Antibody Fv designs against a streptococcal TetR family regulator

The binder covered two helices of a TetR family transcriptional regulator from Streptococcus, the loop between them and the nearby N-terminus. This surface mixed exposed hydrophobic side chains with charged ones. Every structure and outcome described here was computed, and none came from a binding measurement.

Target sequence: MSYFEERFQQIYEKFLFSLKIYSYDSSRREACYQDCLGEMDSLFLRHDTHDLFAKKLLDCKNAFQRKVKKAYLGI

Starting Fv: VH: EVQLQQSGAELVRPGASVKLSCKASGYTFANSYMHWVKQTPVHGLEWIGAIYVSRGTTVYNQKFKGKATLTADISSTTAYMELRSLTSEDSAVYFCISFDLETLLRYWGQGTTLTVSS VL: DIVMTQSPSSLAVSAGEKVTLSCKSSQSLLYSDGKKHGLAWYQQKPGLSPTLLIYWGSNRASGVPDRFTGSGSGTDFTLTITSVQAEDLAVYYCKQSFDLSTFGGGTKLEIK

Structure prediction before any mutation:
Amino acid sequence: MSYFEERFQQIYEKFLFSLKIYSYDSSRREACYQDCLGEMDSLFLRHDTHDLFAKKLLDCKNAFQRKVKKAYLGI
Amino acid sequence: EVQLQQSGAELVRPGASVKLSCKASGYTFANSYMHWVKQTPVHGLEWIGAIYVSRGTTVYNQKFKGKATLTADISSTTAYMELRSLTSEDSAVYFCISFDLETLLRYWGQGTTLTVSS
Amino acid sequence: DIVMTQSPSSLAVSAGEKVTLSCKSSQSLLYSDGKKHGLAWYQQKPGLSPTLLIYWGSNRASGVPDRFTGSGSGTDFTLTITSVQAEDLAVYYCKQSFDLSTFGGGTKLEIK
């Protein structure tokens, strides 16, 4: 797993933990979801780079954000 | 063809606020970041911050927090930067730069000259 | 914040000469792959917006002539222009993108 994948994984795992804590609180679940998406957007921006490396980082971000959405929706 | 059309030159007084615009066309505006850069003869180019248009998420250079506010309007495909509490130090050319996440290409606007003068 | 320092601030050369521009960062820009650097070079011709020349420290952007060469590693980077042409009159900026974005102060290149 690349260095960038590890950082995205850490954000994702924090979100999964928050989902367990707030399973009966829809407002806090939504806040955690939006925060997680925003953290991943910001991580992508912090490594603002070009060409093929930007594509790999973007693909990684998109894959993790799909996992976040699936976990949030329970699918 | 991607185009970024920035608003025209501004002459404003110290203490006022100004809102600069960057009209985008030729790509999916929502699927992009918009960056802003300040240029002066003394400091050259300085990165101000960026906004992820789709979610409105912003990141700022610490130097410009409290000075600049970035927003975007998807329906008009226009990004905005508001500069508050203007001083002569804010006189500069300001560029918007799109980063299109579909093509991974970056495009620079033509720049807007801001003059803050008493 | 990562500080970027460029030198010289300006220089003037004759067409056909070789020039070397320096850019130094306050910390390493090497990505964890041990190969790529979060460093780019931009060219800004008079009255125009900047354009990308070099990314990842040494990769030429599309359409950039091979007389432009980016080199260096870690904290020390160089843009070399072999056989300078009249159209190379510009200010050259380095930019780090390792963590956020920081530009160097620029180097103004004039052609005698």
């Amino acid at each position: 797993m690349s260095y960038f994948e590890e950082r995205f994984q850490q954000i994702y795992e924090k979100f999964l933990f928050s989902l367990k804590i707030y399973s009966y609180d829809s407002s806090r679940r939504e806040a955690c979801y939006q925060d997680c998406l925003g953290e991943m957007d910001s991580l992508f921006l912090r490594h603002d780079t070009h060409d093929l490396f930007a594509k790999k980082l973007l693909d990684c971000k998109n894959a993790f954000q799909r996992k976040v959405k699936k976990a949030y929706l329970g699918i | 063809e991607v185009q970024l059309q920035q608003s025209g030159a501004e002459l404003v007084r110290p203490g006022a606020s100004v809102k600069l615009s960057c009209k985008a066309s030729g790509y999916t505006f929502a699927n992009s970041y918009m960056h802003w850069v300040k240029q002066t003869p003394v400091h050259g180019l300085e990165w101000i911050g960026a906004i992820y248009v789709s979610r409105g998420t912003t990141v700022y250079n610490q130097k410009f927090k409290g000075k600049a506010t970035l927003t975007a309007d998807i329906s008009s495909t226009t990004a905005y930067m508001e500069l508050r509490s203007l001083t002569s130090e804010d006189s500069a050319v300001y560029f918007c730069i799109s980063f299109d996440l579909e093509t991974l290409l970056r495009y620079w606007g033509q720049g807007t000259t801001l003059t803050v003068s008493s | 914040d990562i500080v970027m320092t460029q030198s010289p601030s300006s220089l003037a050369v004759s067409a056909g000469e070789k020039v070397t521009l320096s850019c130094k960062s306050s910390q390493s820009l090497l990505y964890s792959d041990g190969k790529k650097h979060g460093l780019a070079w931009y060219q800004q011709k008079p009255g125009l917006s900047p354009t990308l020349l070099i990314y990842w420290g040494s990769n030429r952007a599309s359409g950039v002539p091979d007389r432009f060469t980016g080199s260096g590693s870690g904290t020390d980077f160089t843009l070399t222009i072999t056989s300078v042409q009249a159209e190379d009159l510009a200010v050259y900026y380095c930019k780090q993108s390792f963590d956020l974005s920081t530009f160097g102060g620029g180097t103004k290149l004039e052609i005698k």

Binder residues carry H: for the heavy chain or L: for the light, numbered sequentially along each chain, not by an antibody scheme. Target residues have no prefix. The parent means the best design at the time.

Changing H: tyrosine 33 to leucine made predicted binding much stronger, and the change was kept. This CDR-H1 residue still lay against Phe44 and Leu45 but lost its hydrogen bond to the Asp41 backbone. H:Tyr52 gained contact with Leu45 and a hydrogen bond to Lys61, suggesting that the smaller leucine let this neighbour settle closer.

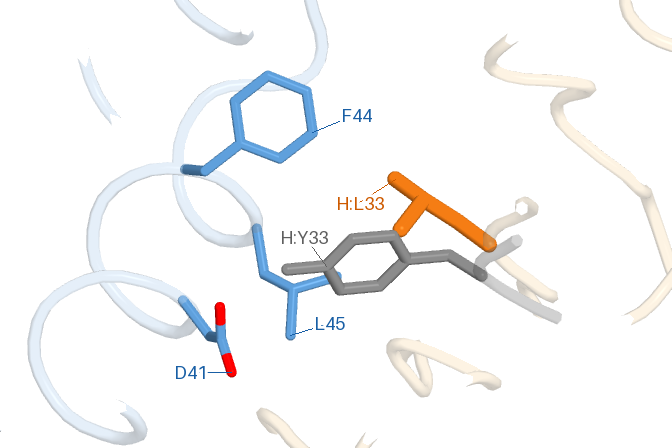
H: tyrosine 33 to leucine is shown with the old side chain gray, the new one orange, and target residues Asp41, Phe44 and Leu45 blue. Here and below, any dashes link polar atoms that lie close in one sampled model; only those that persist from model to model count as bonds in the text.

With L: tyrosine 31 to tryptophan and L: glycine 34 to asparagine, predicted affinity was higher, and both were carried forward. In CDR-L1, tyrosine had only grazed Phe4, His47 and Thr49, whereas tryptophan pressed against these and Phe53. L:Asn34 and L:Asp33 also reached Phe53, so fuller coverage of this aromatic patch probably helped.

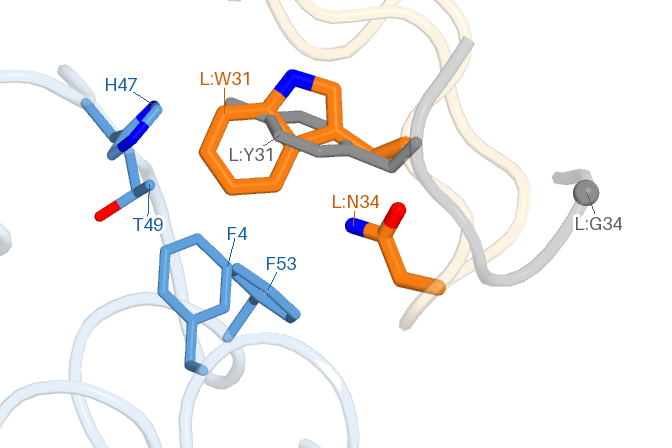
L: tyrosine 31 to tryptophan and L: glycine 34 to asparagine appear beside Phe4, His47 and Phe53.

Combining L: tryptophan 31 to glutamate with L: aspartate 33 to tyrosine was predicted to weaken binding. The new tyrosine lay against Tyr3, Phe4 and Phe53, but glutamate kept none of tryptophan's contacts. A carboxylate was probably a poor partner for this largely aromatic surface.

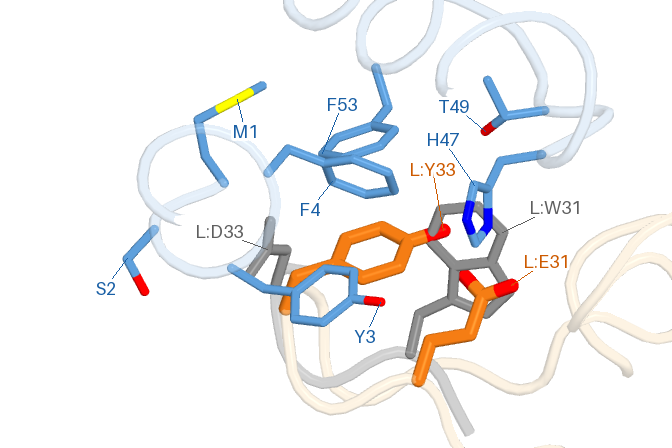
L: tryptophan 31 to glutamate and L: aspartate 33 to tyrosine appear with Tyr3, Phe4 and Phe53.

The variant with L: tyrosine 55 to phenylalanine and L: serine 97 to arginine had lower predicted affinity. The framework phenylalanine preserved contact with His50 and Asp51. In CDR-L3, arginine traded serine's hydrogen bond to the Asp48 backbone for a salt bridge with Asp48 and a bond to His50. Because H:Arg106 and L:Lys95 already paired with Asp48, positive charge may have become crowded.

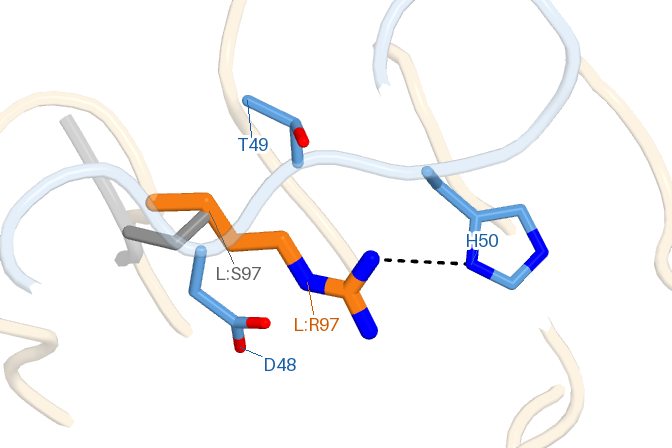
L: serine 97 to arginine is shown near Asp48, Thr49 and His50.

H: histidine 35 to valine with L: serine 97 to tyrosine left predicted binding about the same, so the parent stayed. Valine gave up only a marginal contact with Asp48. Tyrosine lost serine's hydrogen bond but spread across Asp48, Thr49 and His50, perhaps an even exchange.

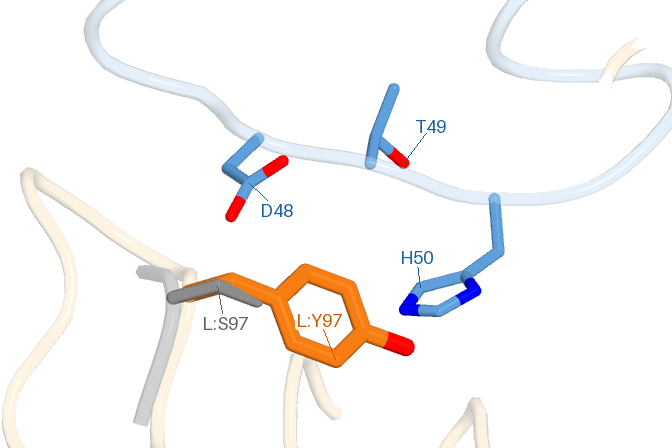
L: serine 97 to tyrosine appears beside Asp48, Thr49 and His50.

After H: arginine 106 to methionine and L: aspartate 33 to glutamate, predicted binding was much weaker. Methionine, in CDR-H3, lost the salt bridge to Asp48 and hydrogen bonds to His50 and the Thr49 backbone. Glutamate still bonded to the target's N-terminal backbone, making the missing arginine the likelier cause.

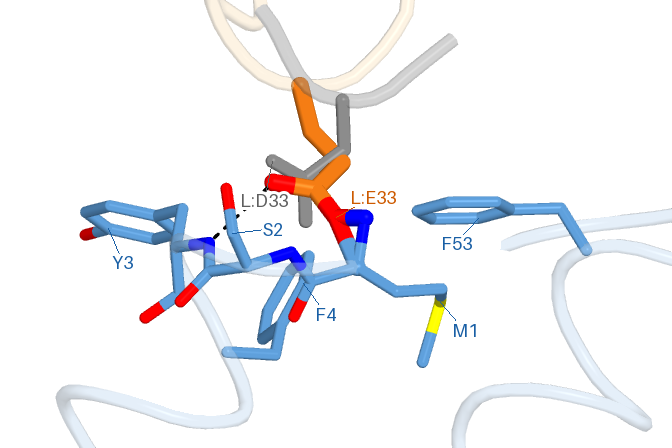
L: aspartate 33 to glutamate is drawn with Met1 through Phe4 and Phe53.

Together, H: arginine 106 to lysine and L: tryptophan 31 to tyrosine were predicted to strengthen binding, and this variant became the parent. Lysine preserved arginine's polar contacts. The restored tyrosine, now alongside L:Asn34, covered the same residues as tryptophan and added a hydrogen bond to His47. Neither change could be credited alone.

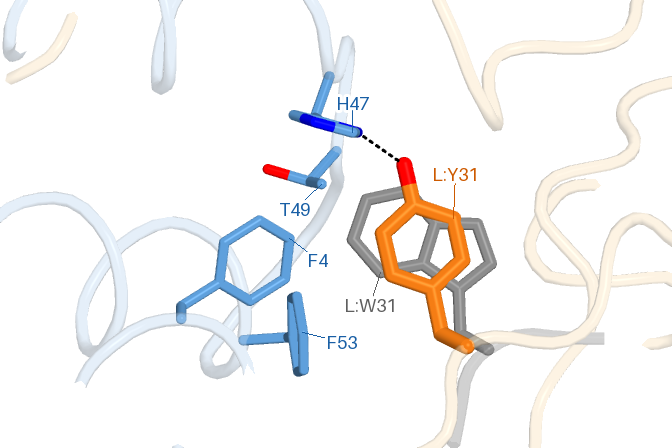
L: tryptophan 31 to tyrosine appears among Phe4, His47, Thr49 and Phe53.

With L: aspartate 33 to proline, predicted affinity was lower. Proline touched Tyr3, Phe4 and Phe53 but lost the hydrogen bonds to Ser2 and the backbone from Ser2 to Phe4. Its rigid ring may have compounded that loss by constraining CDR-L1.

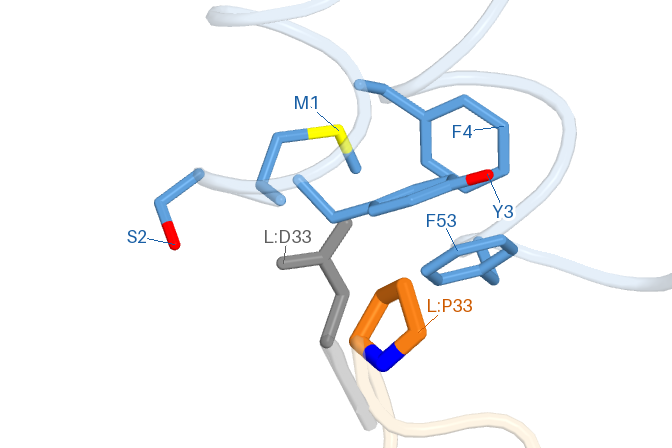
L: aspartate 33 to proline is shown with Met1 through Phe4 and Phe53.

Changing L: tyrosine 31 to phenylalanine left predicted affinity essentially unchanged, and tyrosine was retained. The ring kept its packing while the hydrogen bond to His47 disappeared, implying that the hydroxyl contributed little.

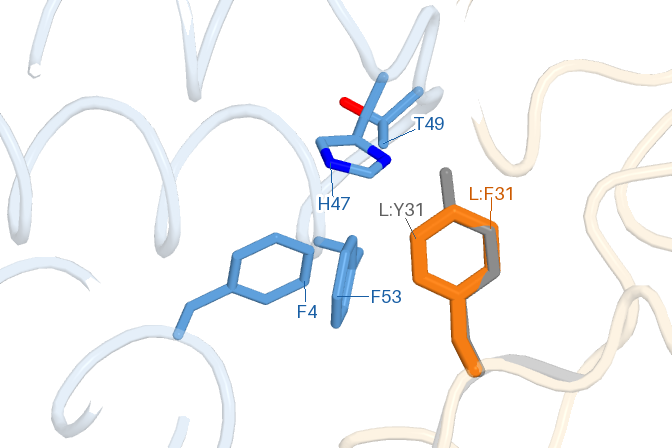
L: tyrosine 31 to phenylalanine appears beside Phe4, His47, Thr49 and Phe53.

For H: alanine 50 to isoleucine plus L: aspartate 33 to valine, predicted binding was similar to the parent's, and neither was kept. Isoleucine, in CDR-H2, rested on Leu45, which alanine had scarcely reached. Valine kept contact with Met1 and Phe53 but lost aspartate's hydrogen bonds. A gain may have offset a loss, or both were small.

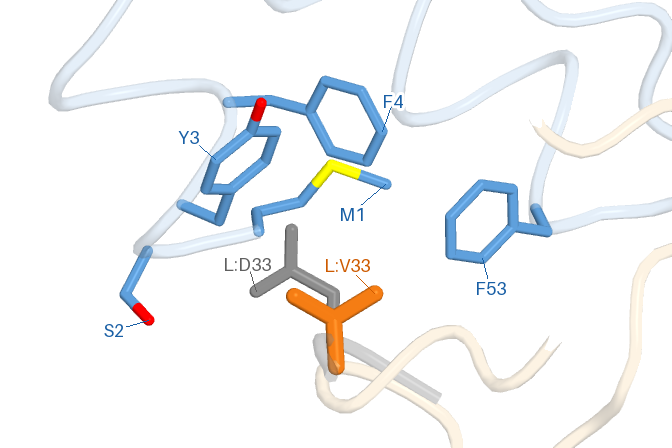
L: aspartate 33 to valine is drawn with Met1 through Phe4 and Phe53.

H: alanine 50 to glutamate with L: serine 97 to threonine gave much lower predicted affinity. Glutamate brought a charge near hydrophobic Leu45 without gaining a partner, and H:Tyr52 lost contact with Phe44 and its bond to Lys61. Threonine lost the bond to the Asp48 backbone, but tyrosine had done so without evident cost, so glutamate seemed the likelier problem.

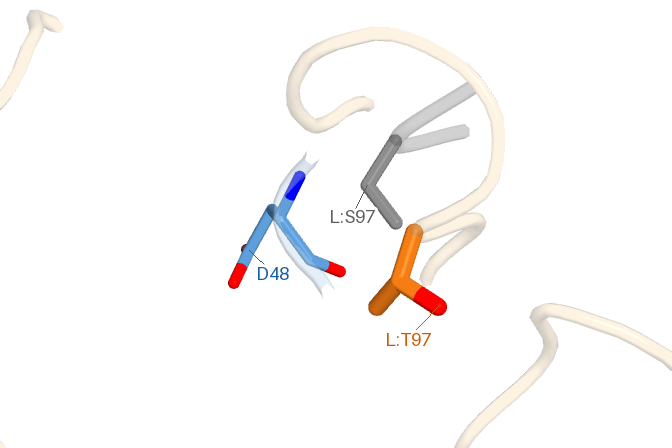
L: serine 97 to threonine is shown beside Asp48.

Pairing H: arginine 55 to leucine with L: aspartate 33 to leucine was predicted to weaken binding greatly. The CDR-H2 change removed a salt bridge to Asp41 and contact with Leu37, while L:Leu33 touched only Phe53. Losing polar anchors in two separate regions plausibly explained the large drop.

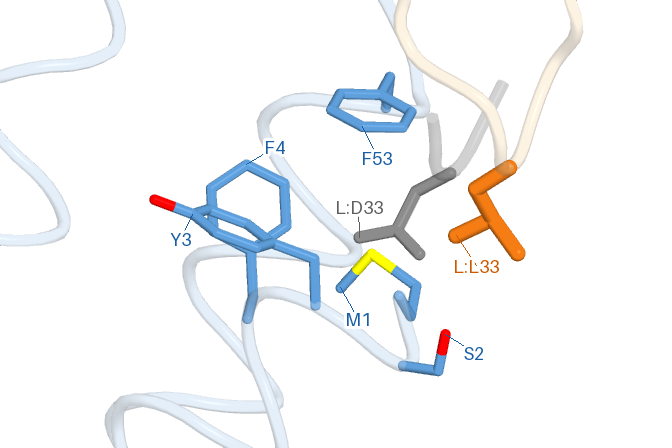
L: aspartate 33 to leucine appears with Met1 through Phe4 and Phe53.

With H: leucine 101 to tyrosine and L: aspartate 33 to glutamate, predicted binding was weaker. The CDR-H3 tyrosine kept contact with Phe44 and Leu58 and added Ala54 and Lys55, but H:Leu104 lost Lys55 and H:Lys106 its bond to His50. Of aspartate's hydrogen bonds, glutamate retained only that to the Tyr3 backbone. Either larger side chain could have disturbed the fit.

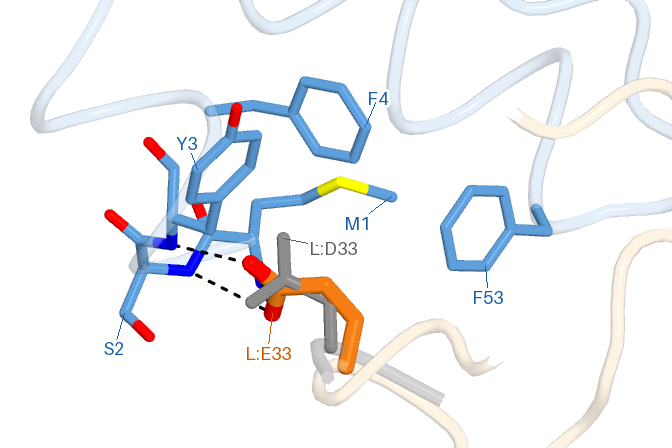
L: aspartate 33 to glutamate is shown near Met1 through Phe4 and Phe53.

H: threonine 58 to tyrosine plus L: serine 97 to tyrosine made no clear difference to predicted affinity, and the parent stood. H:Tyr58 only skimmed Ser42 and Leu45, as threonine had. L:Tyr97 again exchanged a hydrogen bond for broader contact with the target's loop.

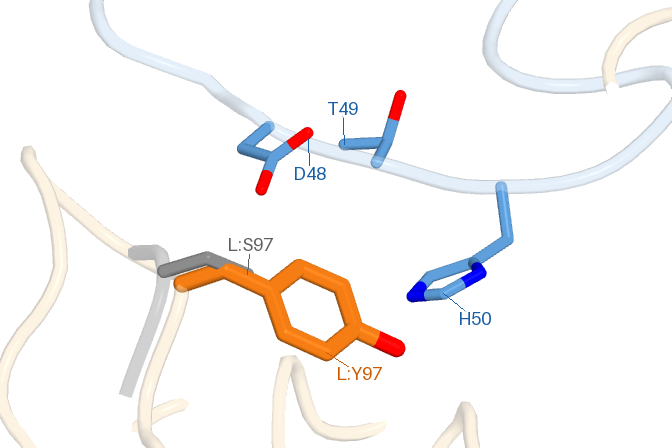
L: serine 97 to tyrosine is drawn with Asp48, Thr49 and His50.

Changing H: leucine 104 to alanine and L: tyrosine 31 to glutamate made predicted binding much weaker. Alanine, in CDR-H3, scarcely reached Asp51 and Lys55, where leucine had rested. Glutamate lost the ring's packing against Phe4, His47, Thr49 and Phe53. Both losses may have contributed, the latter echoing the earlier glutamate at this position.

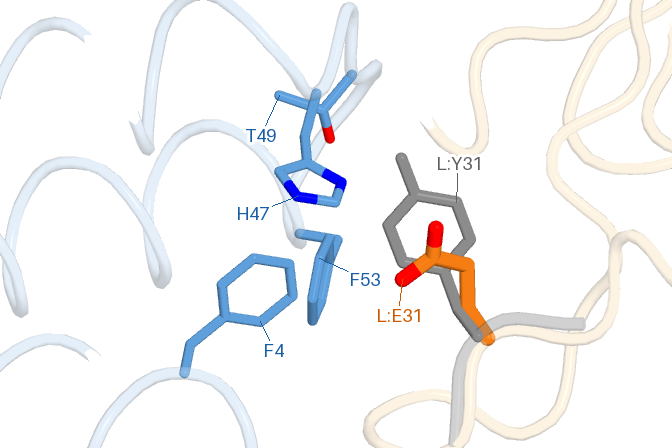
L: tyrosine 31 to glutamate appears near Phe4, His47, Thr49 and Phe53.

In the variant with H: lysine 106 to tyrosine and L: aspartate 99 to serine, predicted affinity was lower. Tyrosine hydrogen-bonded to Asp48 and the Thr49 backbone but could not form lysine's salt bridge. Serine, in CDR-L3, gave up the bridge to Arg46. Lost charge pairing at either site or both probably accounted for the decline.

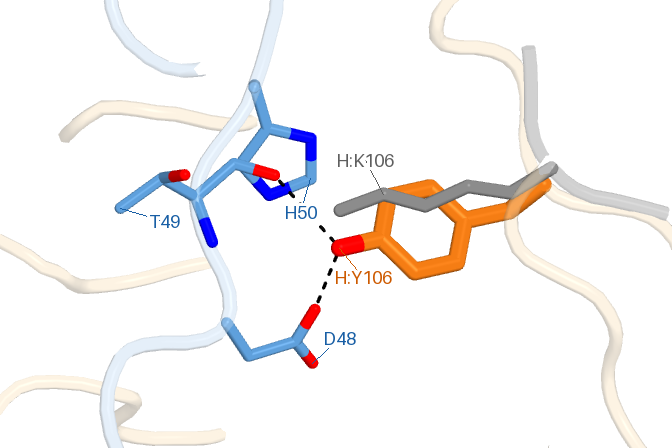
H: lysine 106 to tyrosine is shown beside Asp48, Thr49 and His50.

The best design overall carried H: tyrosine 33 to leucine, H: arginine 106 to lysine and L: glycine 34 to asparagine, with L:Tyr31 restored. Its predicted binding was much stronger than the starting Fv's, and its interface was modelled with confidence.

Final Fv: VH: EVQLQQSGAELVRPGASVKLSCKASGYTFANSLMHWVKQTPVHGLEWIGAIYVSRGTTVYNQKFKGKATLTADISSTTAYMELRSLTSEDSAVYFCISFDLETLLKYWGQGTTLTVSS VL: DIVMTQSPSSLAVSAGEKVTLSCKSSQSLLYSDNKKHGLAWYQQKPGLSPTLLIYWGSNRASGVPDRFTGSGSGTDFTLTITSVQAEDLAVYYCKQSFDLSTFGGGTKLEIK

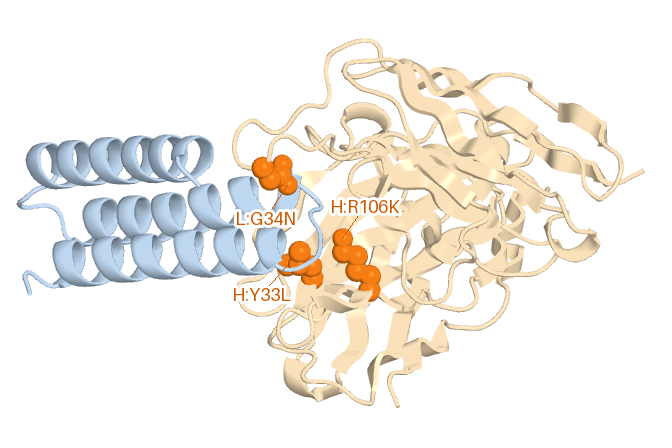
The final complex is shown with the target pale blue, the binder pale orange and side chains differing from the start as orange spheres.

The predictions favored hydrophobic cover on two patches. Around Phe44 and Leu45, leucine at H:33 gave the only gain traced to a single change, and H:Tyr52, H:Val59 and H:Leu101 shared that surface. Around Phe4 and Phe53, they favored an aromatic ring at L:31, with tyrosine and phenylalanine about equal, accompanied by L:Asn34. L:Asp33 bonded to the target's N-terminal backbone, and no variant replacing it improved on its parent.

They also favored complementary charges: lysine or arginine at H:106 for Asp48, arginine at H:55 for Asp41, and aspartate at L:99 for Arg46, although each preference was inferred from paired changes. The predictions argued against removing these salt bridges and against proline at L:33. Less directly, they disfavored glutamate at L:31 or H:50 and an extra positive charge at L:97.